The site on this Chlamydomonadales cyclic phosphodiesterase posed a problem of mixed chemistry. Its helices, loops and strands presented a few apolar side chains among many polar and charged groups, and a binder covering such a surface has to compensate for the water it displaces. All structures and outcomes described here were predicted computationally, and none was measured.

Target sequence: MAFKEQYAIFAVPKGQLQGQLQAEIVHLGMKCHAPTFAPHTTVLAAIERPREEVLAVAAEMCKHVKKYRINFTEVACGSIYYQCVYLLVDKTEGVLAAGAAARKAFGITTGPYMPHLSLLYSDIPQEERAKIVEHEKERLYDNPATRLLETGFDVDSLAVWYVPEEDKSLAGWCQLAEFPLAD

Starting minibinder sequence: SESDASQELREAVIEFLMEKLENNNGGGVLSEEERKLLEKYFDLIDEASAESAKKKKKKKKKR

Co-folded model of the target and the binder:
């Protein structure tokens, strides 16, 4: 089945934090009968351009984006499928600058940027989302069996991902490239 | 030692998932067999965590 060419720019946690977040995403996905995905903070989504153009633009953009840090502030929930339950990211100068650079590089205008790291993609009702948020606050911050050892990560590179949203299984999602950021 | 067992199970789950992500370029779908195995591990982690929490509550009440 052919899906449209749809890409995103992600900041991807590495090491121990990546593993801990991956385990939580899988745990919630199993409990909620939802698909699993790799942990990431979206810098820019819904890039509908040819693959080779996306790779070239991203490579050039990253030469001018400074390394920065992502810090998680709280667990929250939203009202759409791709913003169901997530960790909010502090809107520091580095975070906002990376988002703005990507939008400029691709000529994409969006509304307000809400940086976050999703834990669950689902269409569950709002009151169920709120219950999951309270449970995740306990798991990620208070429970010694599941708590995060770090609540943020350094972003030394950005990744280009193929993310066909038409594929609800997410089986086709994959990283195509990763480009280092500037000092 | 119950906390140690819970941590060992957690580390095993993380190691498995990181290996799977590496083999699938960050994406992938869990097989039915993998899902059943992970459900068992998550249940064991939750049981160990619940036992540790009960012991901490008993220590607090004694003080």
């Amino acid at each position: 089945m052919a899906f449209k060419e749809q890409y995103a720019i992600f900041a991807v946690p590495k090491g121990q934090l990546q593993g801990q977040l991956q385990a939580e995403i899988v745990h919630l996905g199993m409990k909620c009968h939802a698909p699993t995905f790799a942990p990431h903070t979206t810098v820019l989504a819904a890039i509908e351009r040819p693959r080779e153009e996306v790779l070239a633009v991203a490579a050039e953009m990253c030469k001018h984006v400074k390394k920065y840090r992502i810090n998680f502030t709280e667990v929250a929930c939203g009202s759409i499928y791709y913003q169901c339950v997530y960790l909010l990211v502090d809107k520091t100068e580095g975070v906002l600058a990376a988002g703005a650079a990507a939008r400029k590089a691709f000529g994409i205008t969006t509304g307000p940027y809400m940086p976050h790291l999703s834990l669950l993609y689902s269409d569950i009702p709002q009151e169920e989302r709120a219950k999951i948020v309270e449970h995740e606050k306990e798991r990620l911050y208070d429970n010694p069996a599941t708590r995060l050892l770090e609540t943020g990560f350094d972003v030394d590179s950005l990744a280009v991902w193929y993310v066909p949203e038409e594929d609800k299984s997410l089986a086709g999602w994959c990283q195509l490239a990763e480009f280092p950021l500037a000092d | 030692s119950e906390s140690d067992a819970s941590q060992e199970l957690r580390e095993a789950v993380i190691e498995f998932l990181m290996e799977k992500l590496e083999n699938n370029n960050g994406g992938g779908v869990l097989s039915e067999e993998e899902r059943k195995l992970l459900e068992k591990y998550f249940d064991l982690i939750d049981e160990a965590s619940a036992e540790s929490a009960k012991k901490k509550k008993k220590k607090k009440k004694k003080r």

The 63-residue binder, two helices joined by a loop, initially had no reliable placement on the target. Each design was made from and compared with the template, meaning the best design up to that point. Residues belong to the binder unless assigned to the target.

## Design 1: S49T

S49T, in helix 2, scored above the starting sequence and became the template. The binder now adopted a defined pose, with T49 against target E138. The added methyl group may have supplied a small packing surface while preserving the hydroxyl.

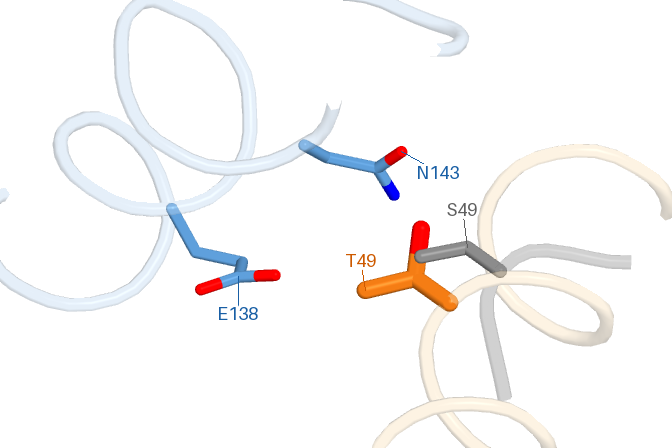
S49T near target E138 and N143, with the old binder overlaid on the new pose (old side chain gray, new orange, target residues blue). Dashes in these pictures mark polar contacts in a single prediction; some don't hold up in repeat predictions, and the text doesn't count them.

## Design 2: R10N

R10N, in helix 1, caused a large predicted loss and was discarded. R10 had rested against target T146 and hydrogen-bonded to its backbone, whereas the mutant could not be placed reliably. Asparagine's shorter reach was probably a liability in this template.

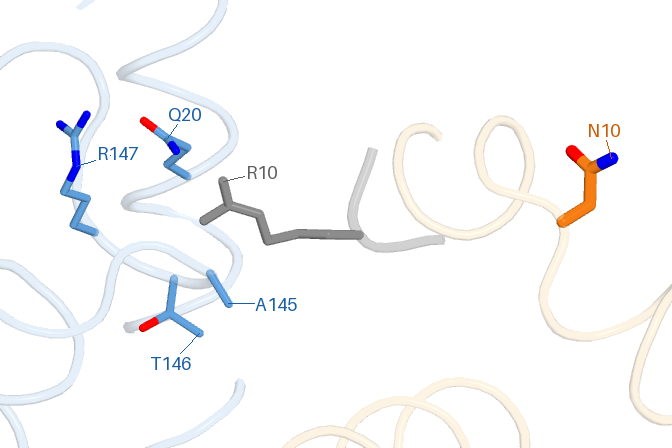
R10N overlaid on the earlier pose, with target Q20, A145, T146 and R147.

## Design 3: I14L

Predicted affinity fell sharply with I14L in helix 1, and the template stood. I14 had lain against target G19 and Q20; with leucine, no dependable pose emerged. Because the two side chains are isomers, the result suggested that shape mattered over the exposed backbone of the target glycine.

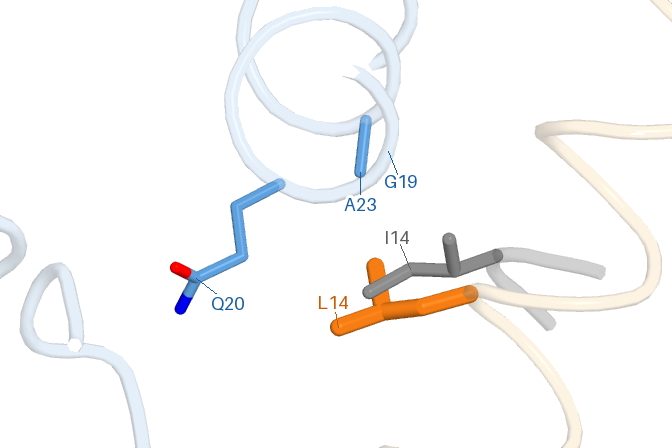
I14L with target G19, Q20 and A23.

## Design 4: S52A

S52A, in helix 2, was predicted to be advantageous and was carried forward. Serine had made no consistent contact, but alanine packed against target E138. I45 also gained contact with target R139, and K56 with target D142. Alanine's compactness and helical preference may have helped seat this helix.

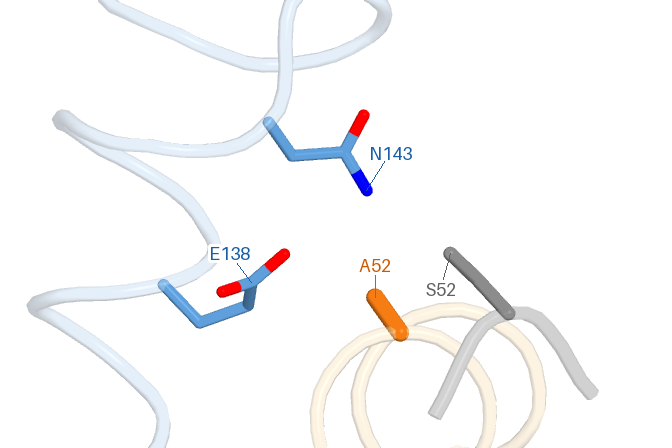
S52A with target E138 and N143.

## Design 5: R10N

On the template that now carried A52, R10N was again predicted to be severely damaging and was dropped. The pose became uncertain, as before. The added helix 2 packing apparently could not compensate for removing arginine's contact and backbone hydrogen bond with target T146.

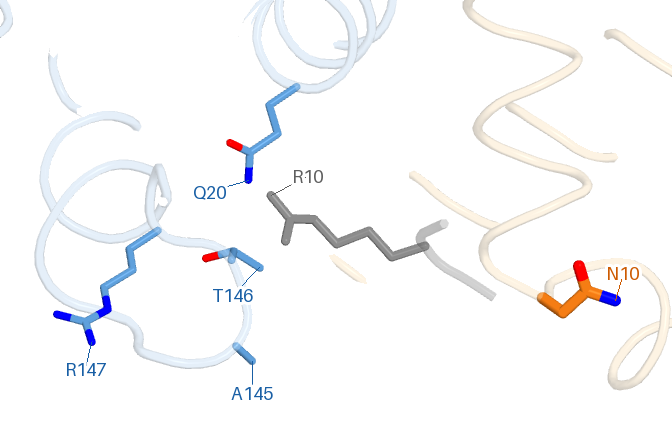
R10N superimposed on the earlier pose, beside target Q20, A145, T146 and R147.

## Design 6: I45A

I45A, in helix 2, scored far below the template and was not kept. Isoleucine had contacted target H27 and R139, and the truncated variant lacked a well-defined placement. A methyl group was probably too small to span the histidine ring and the arginine side chain.

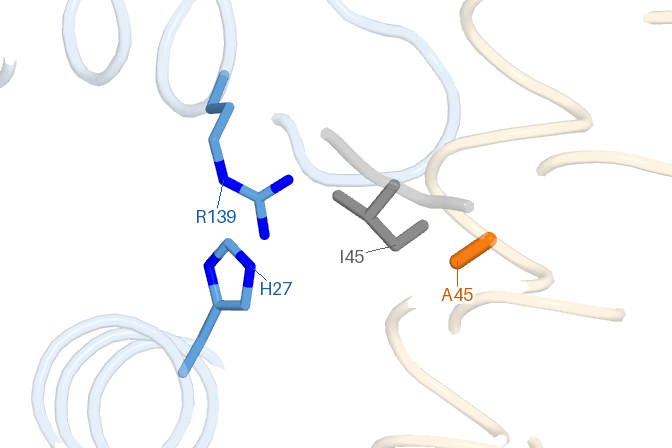
I45A with target H27 and R139.

## Design 7: A52V

A large predicted loss followed A52V, so alanine stayed. A52 had fitted against target E138, whereas the valine variant had no convincing pose. Valine's branched bulk, its weaker helical preference, or both could have been responsible.

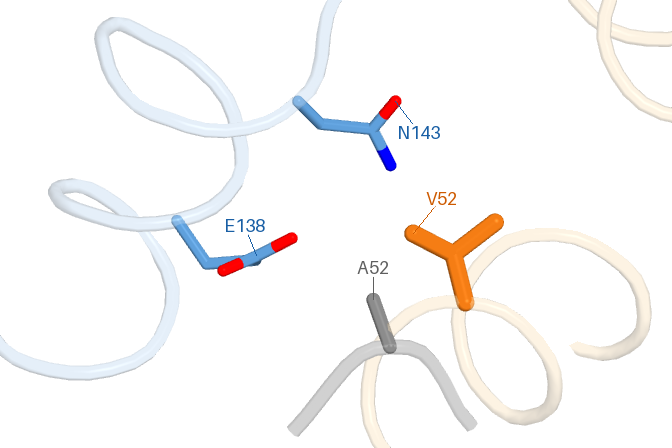
A52V overlaid on the earlier pose, with target E138 and N143.

## Design 8: I14V

I14V was predicted to be strongly damaging and was rejected. Valine retained the contact with target G19 but lost that with target Q20, and I45 separated from target R139. Together with I14L, this suggested that the pose at this stage depended on both the length and the branching of isoleucine.

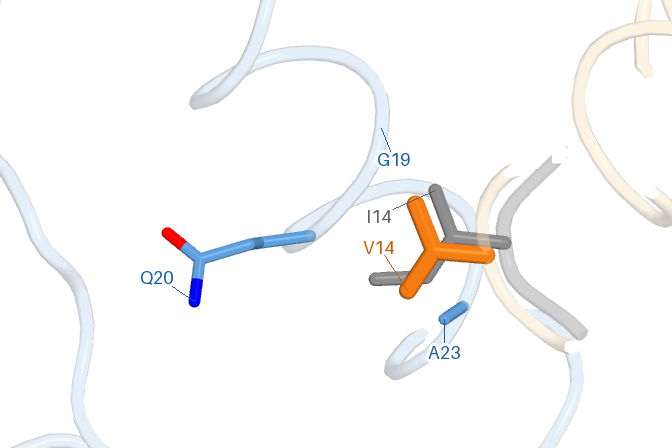
I14V with target G19, Q20 and A23.

## Design 9: G28P

Predicted affinity rose with the loop mutation G28P, which entered the template. Glycine had had no stable partner, while proline packed against target V26. R10 gained a hydrogen bond to the backbone of target R147, although I45 lost contact with target R139. Proline plausibly both stiffened the loop and offered an apolar ring to the valine.

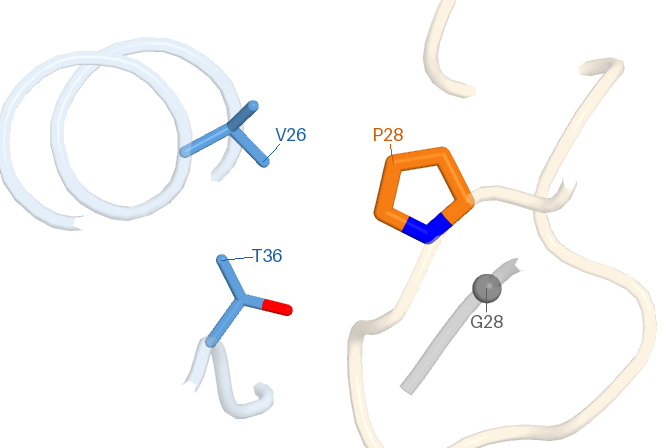
G28P with target V26 and T36.

## Design 10: S6A

S6A, in helix 1, scored far below the template and was set aside. Both side chains only grazed target A145, so local contacts did not explain the result. Elsewhere, P28 moved from target V26 to Q22, L17 replaced M18 against target Q22, I45 left target H27, and N25 gained a backbone hydrogen bond with target Q175.

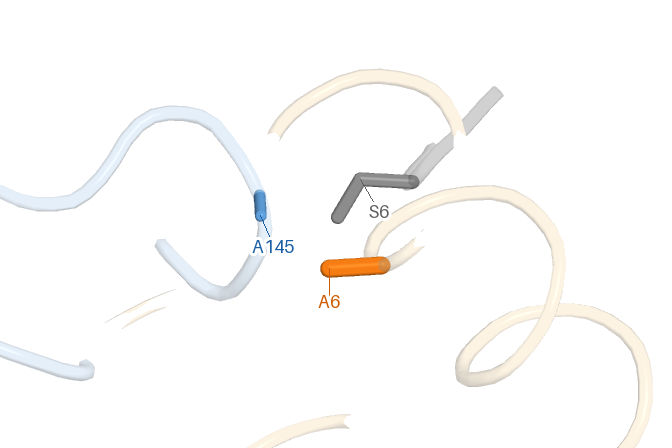
S6A with target A145.

## Design 11: R35W

R35W, in helix 2, brought a large predicted loss and was not retained. Arginine had only brushed target M30, whereas tryptophan packed against target V26 and M30. However, M18 lost its packing with target Q22, and D46 with target H27. Accommodating the bulky indole may have disturbed more valuable contacts on both helices.

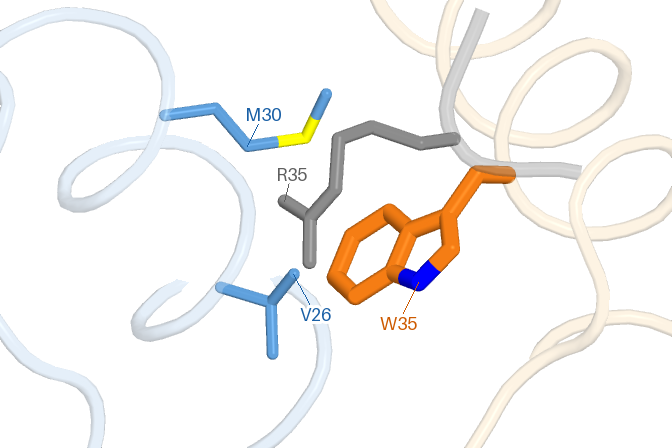
R35W with target V26 and M30.

## Design 12: L44A

L44A, in helix 2, was predicted to be tolerated, scoring about level with the template without replacing it. Neither side chain engaged the target steadily, which probably explained the indifference. Hydrogen bonds from R10 to target A145 and from T49 to target R139 disappeared, while N25 bonded to the backbone of target W173 and I45 regained target R139.

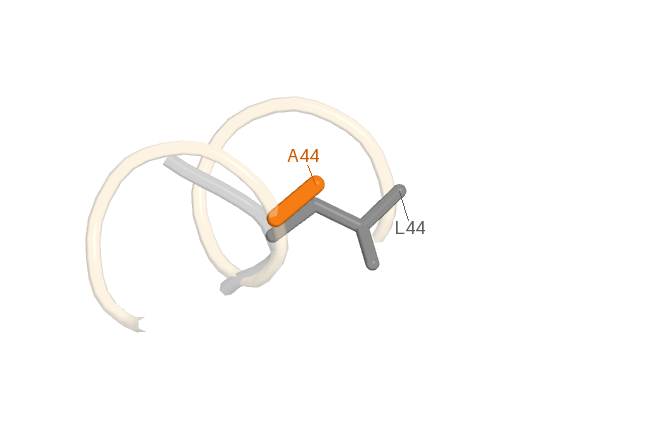
L44A, with no target residue close enough to be drawn.

## Design 13: R10Q, D46Q and K57Y

Predicted affinity fell when R10Q, D46Q and K57Y were combined, and none was kept. Q10 touched target A145 and T146 but lacked arginine's hydrogen bonds to the target backbone at A145, T146 and R147. D46 had hydrogen-bonded to target H27 and formed salt bridges with target K31 and R139; neutral Q46 merely skimmed target H135 and R139. Position 57, in helix 2, remained out of contact, and the pose shifted. Either set of lost polar interactions could have contributed, but their effects were not separated.

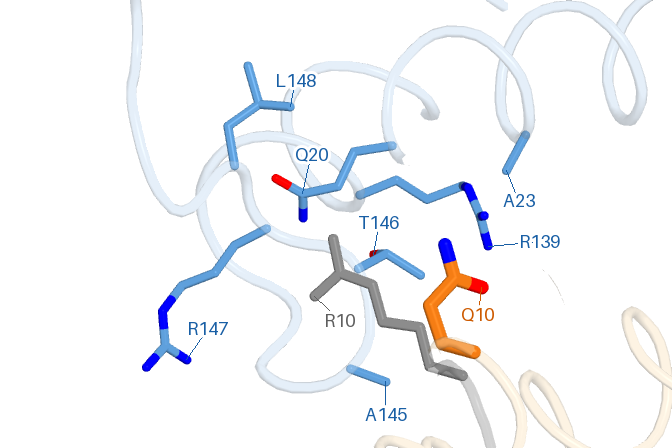
R10Q with target Q20, A23, R139, A145, T146, R147 and L148.

## Design 14: E11Q, M18L and G27Q

E11Q, M18L and G27Q together produced a predicted gain, and all three joined the template. In helix 1, Q11 lightly touched target Q16, where glutamate had had no steady partner. L18 kept methionine's contacts with target Q18 and G19 but exchanged target Q22 for G15. In the loop, G27 had only grazed target T36, whereas Q27 hydrogen-bonded to the backbone of target L170 and lay against target W173.

The pose shifted, bringing L17 onto target Q22 and L21 onto target Q18, while L17 and P28 left target V26 and L38 left target M30. The reach and amide group of Q27 offered one plausible explanation, although no mutation was tested alone.

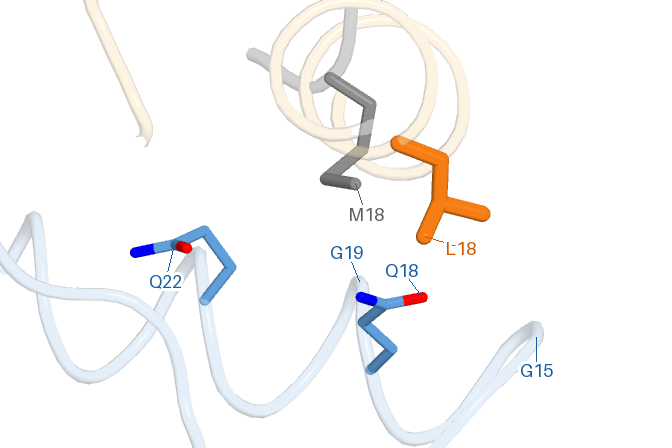
M18L with target G15, Q18, G19 and Q22.

## Design 15: R10N, I14V and K56A

The combination of R10N, I14V and K56A was predicted to be tolerated, with little net change, and the template was retained. N10 packed against target A145 and T146 but kept a backbone hydrogen bond only to the former. V14, like isoleucine, reached both target G19 and Q20, and position 56 in helix 2 made no steady contact either way. Q11 gained a hydrogen bond to target Q16, while D46 lost its bond to target H27. The shifted pose may have accommodated two previously damaging mutations, though compensation by K56A could not be excluded.

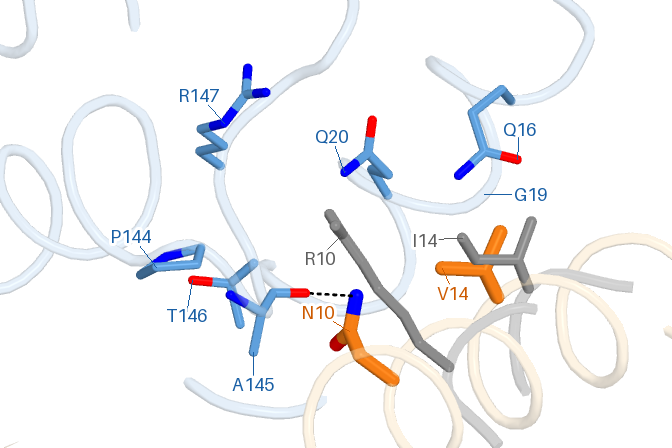
R10N and I14V with target Q16, G19, Q20, P144, A145, T146 and R147.

## Design 16: R10N, I14V and R35W

With R10N, I14V and R35W, predicted affinity fell steeply, and the design was discarded. No reliable pose remained in which to follow the former contacts, including that of R35 with target M30. Designs 11 and 15 pointed toward the tryptophan, although this design also differed from the latter in retaining K56.

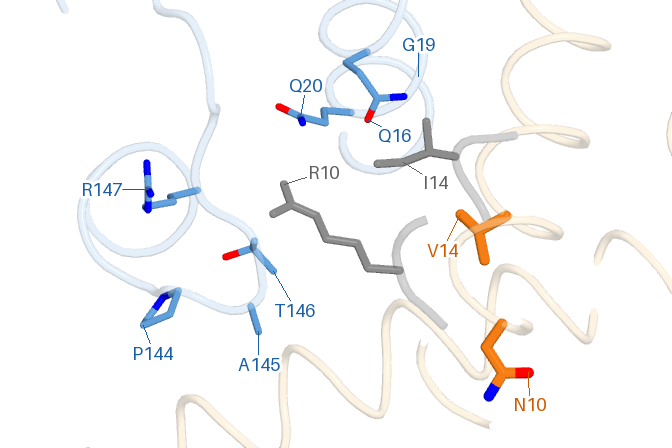
R10N and I14V overlaid on the earlier pose, with target Q16, G19, Q20, P144, A145, T146 and R147.

## Design 17: A53K

A53K, in helix 2, left predicted affinity essentially unchanged and was not adopted. Alanine had made no stable contact, while lysine packed against target E138 and formed a salt bridge with it. The cost of desolvating and ordering a flexible lysine may have offset the attraction.

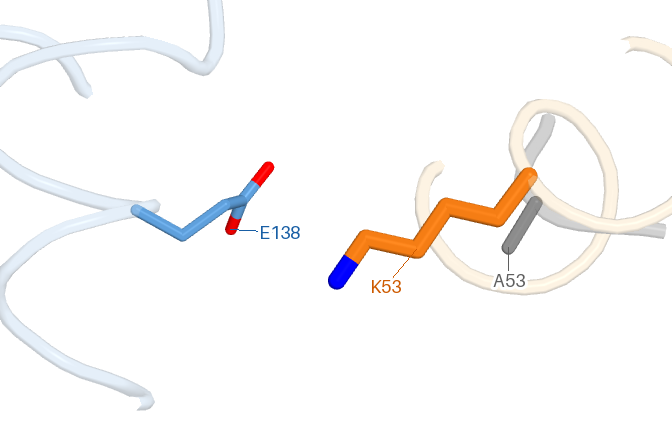
A53K with target E138.

## Design 18: R10A, L30P and R35M

R10A, L30P and R35M together scored below the template and were rejected. A10 lost arginine's backbone hydrogen bonds and scarcely reached target A145. In the loop, L30 had packed against target V26, but P30 only brushed target T36. M35 kept the contact with target M30 and added target V26. D46 also lost its hydrogen bond to target H27. The losses at positions 10 and 30 may have outweighed the new packing, but individual contributions were unresolved.

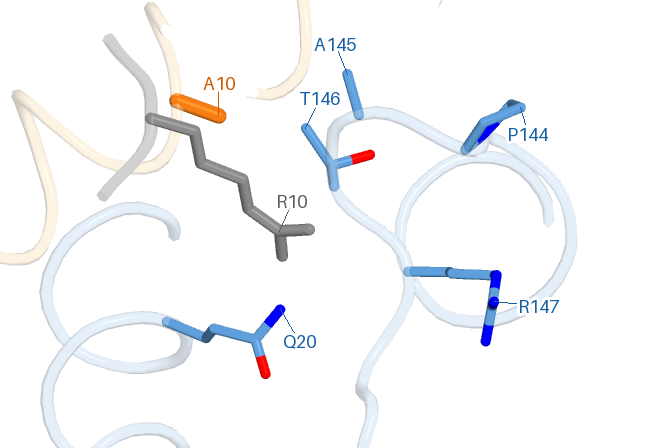
R10A with target Q20, P144, A145, T146 and R147.

## Final design and site preferences

Design 14 was the best overall, carrying E11Q, M18L, G27Q, G28P, S49T and S52A. It scored far above the starting sequence, and its interface was predicted with confidence.

Final sequence: SESDASQELRQAVIEFLLEKLENNNGQPVLSEEERKLLEKYFDLIDEATAEAAKKKKKKKKKR

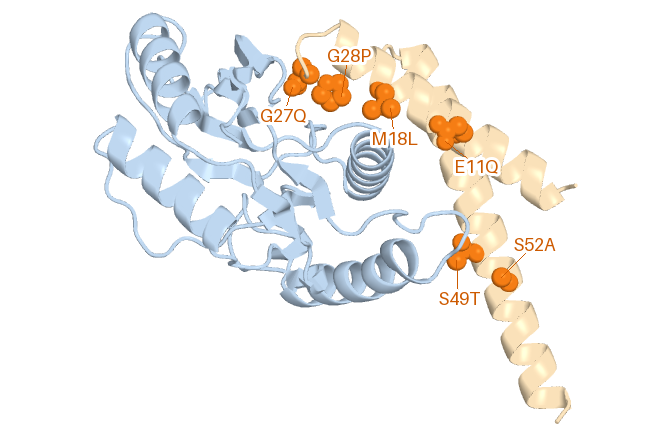
The final complex, with the target pale blue, the binder pale orange and side chains that differ from the start as orange spheres.

On helix 1, the predictions favored an aliphatic face of I14, L17, L18 and L21 against the target surface from G15 to A23, with R10 donating hydrogen bonds to the target backbone from A145 to R147. In the loop, they favored proline at 28, which finally lay against target Q22, T36, F37 and A38. Beside it, the Q27 amide side chain engaged target L170 and W173, and the N25 backbone paired with target Q175.

The apolar patch at target V26 and M30 was covered by L30, R35 and the aromatic F42, the last of which was never varied. Further along helix 2, the preferred design placed a bulky aliphatic I45 against target A145, an acidic D46 by target H27, K31 and R139, and T49 in a hydrogen bond with target N143. Alanine was favored over serine or valine at 52, although it was not among the final contacts.

The predictions argued against tryptophan at 35, alanine at 6 or 45, leucine at 14 and valine at 52, and less directly against neutralizing D46 or placing proline at 30. Shortening R10 or I14 was tolerated in only one combination and never brought a predicted gain, so arginine and isoleucine remained the favored choices.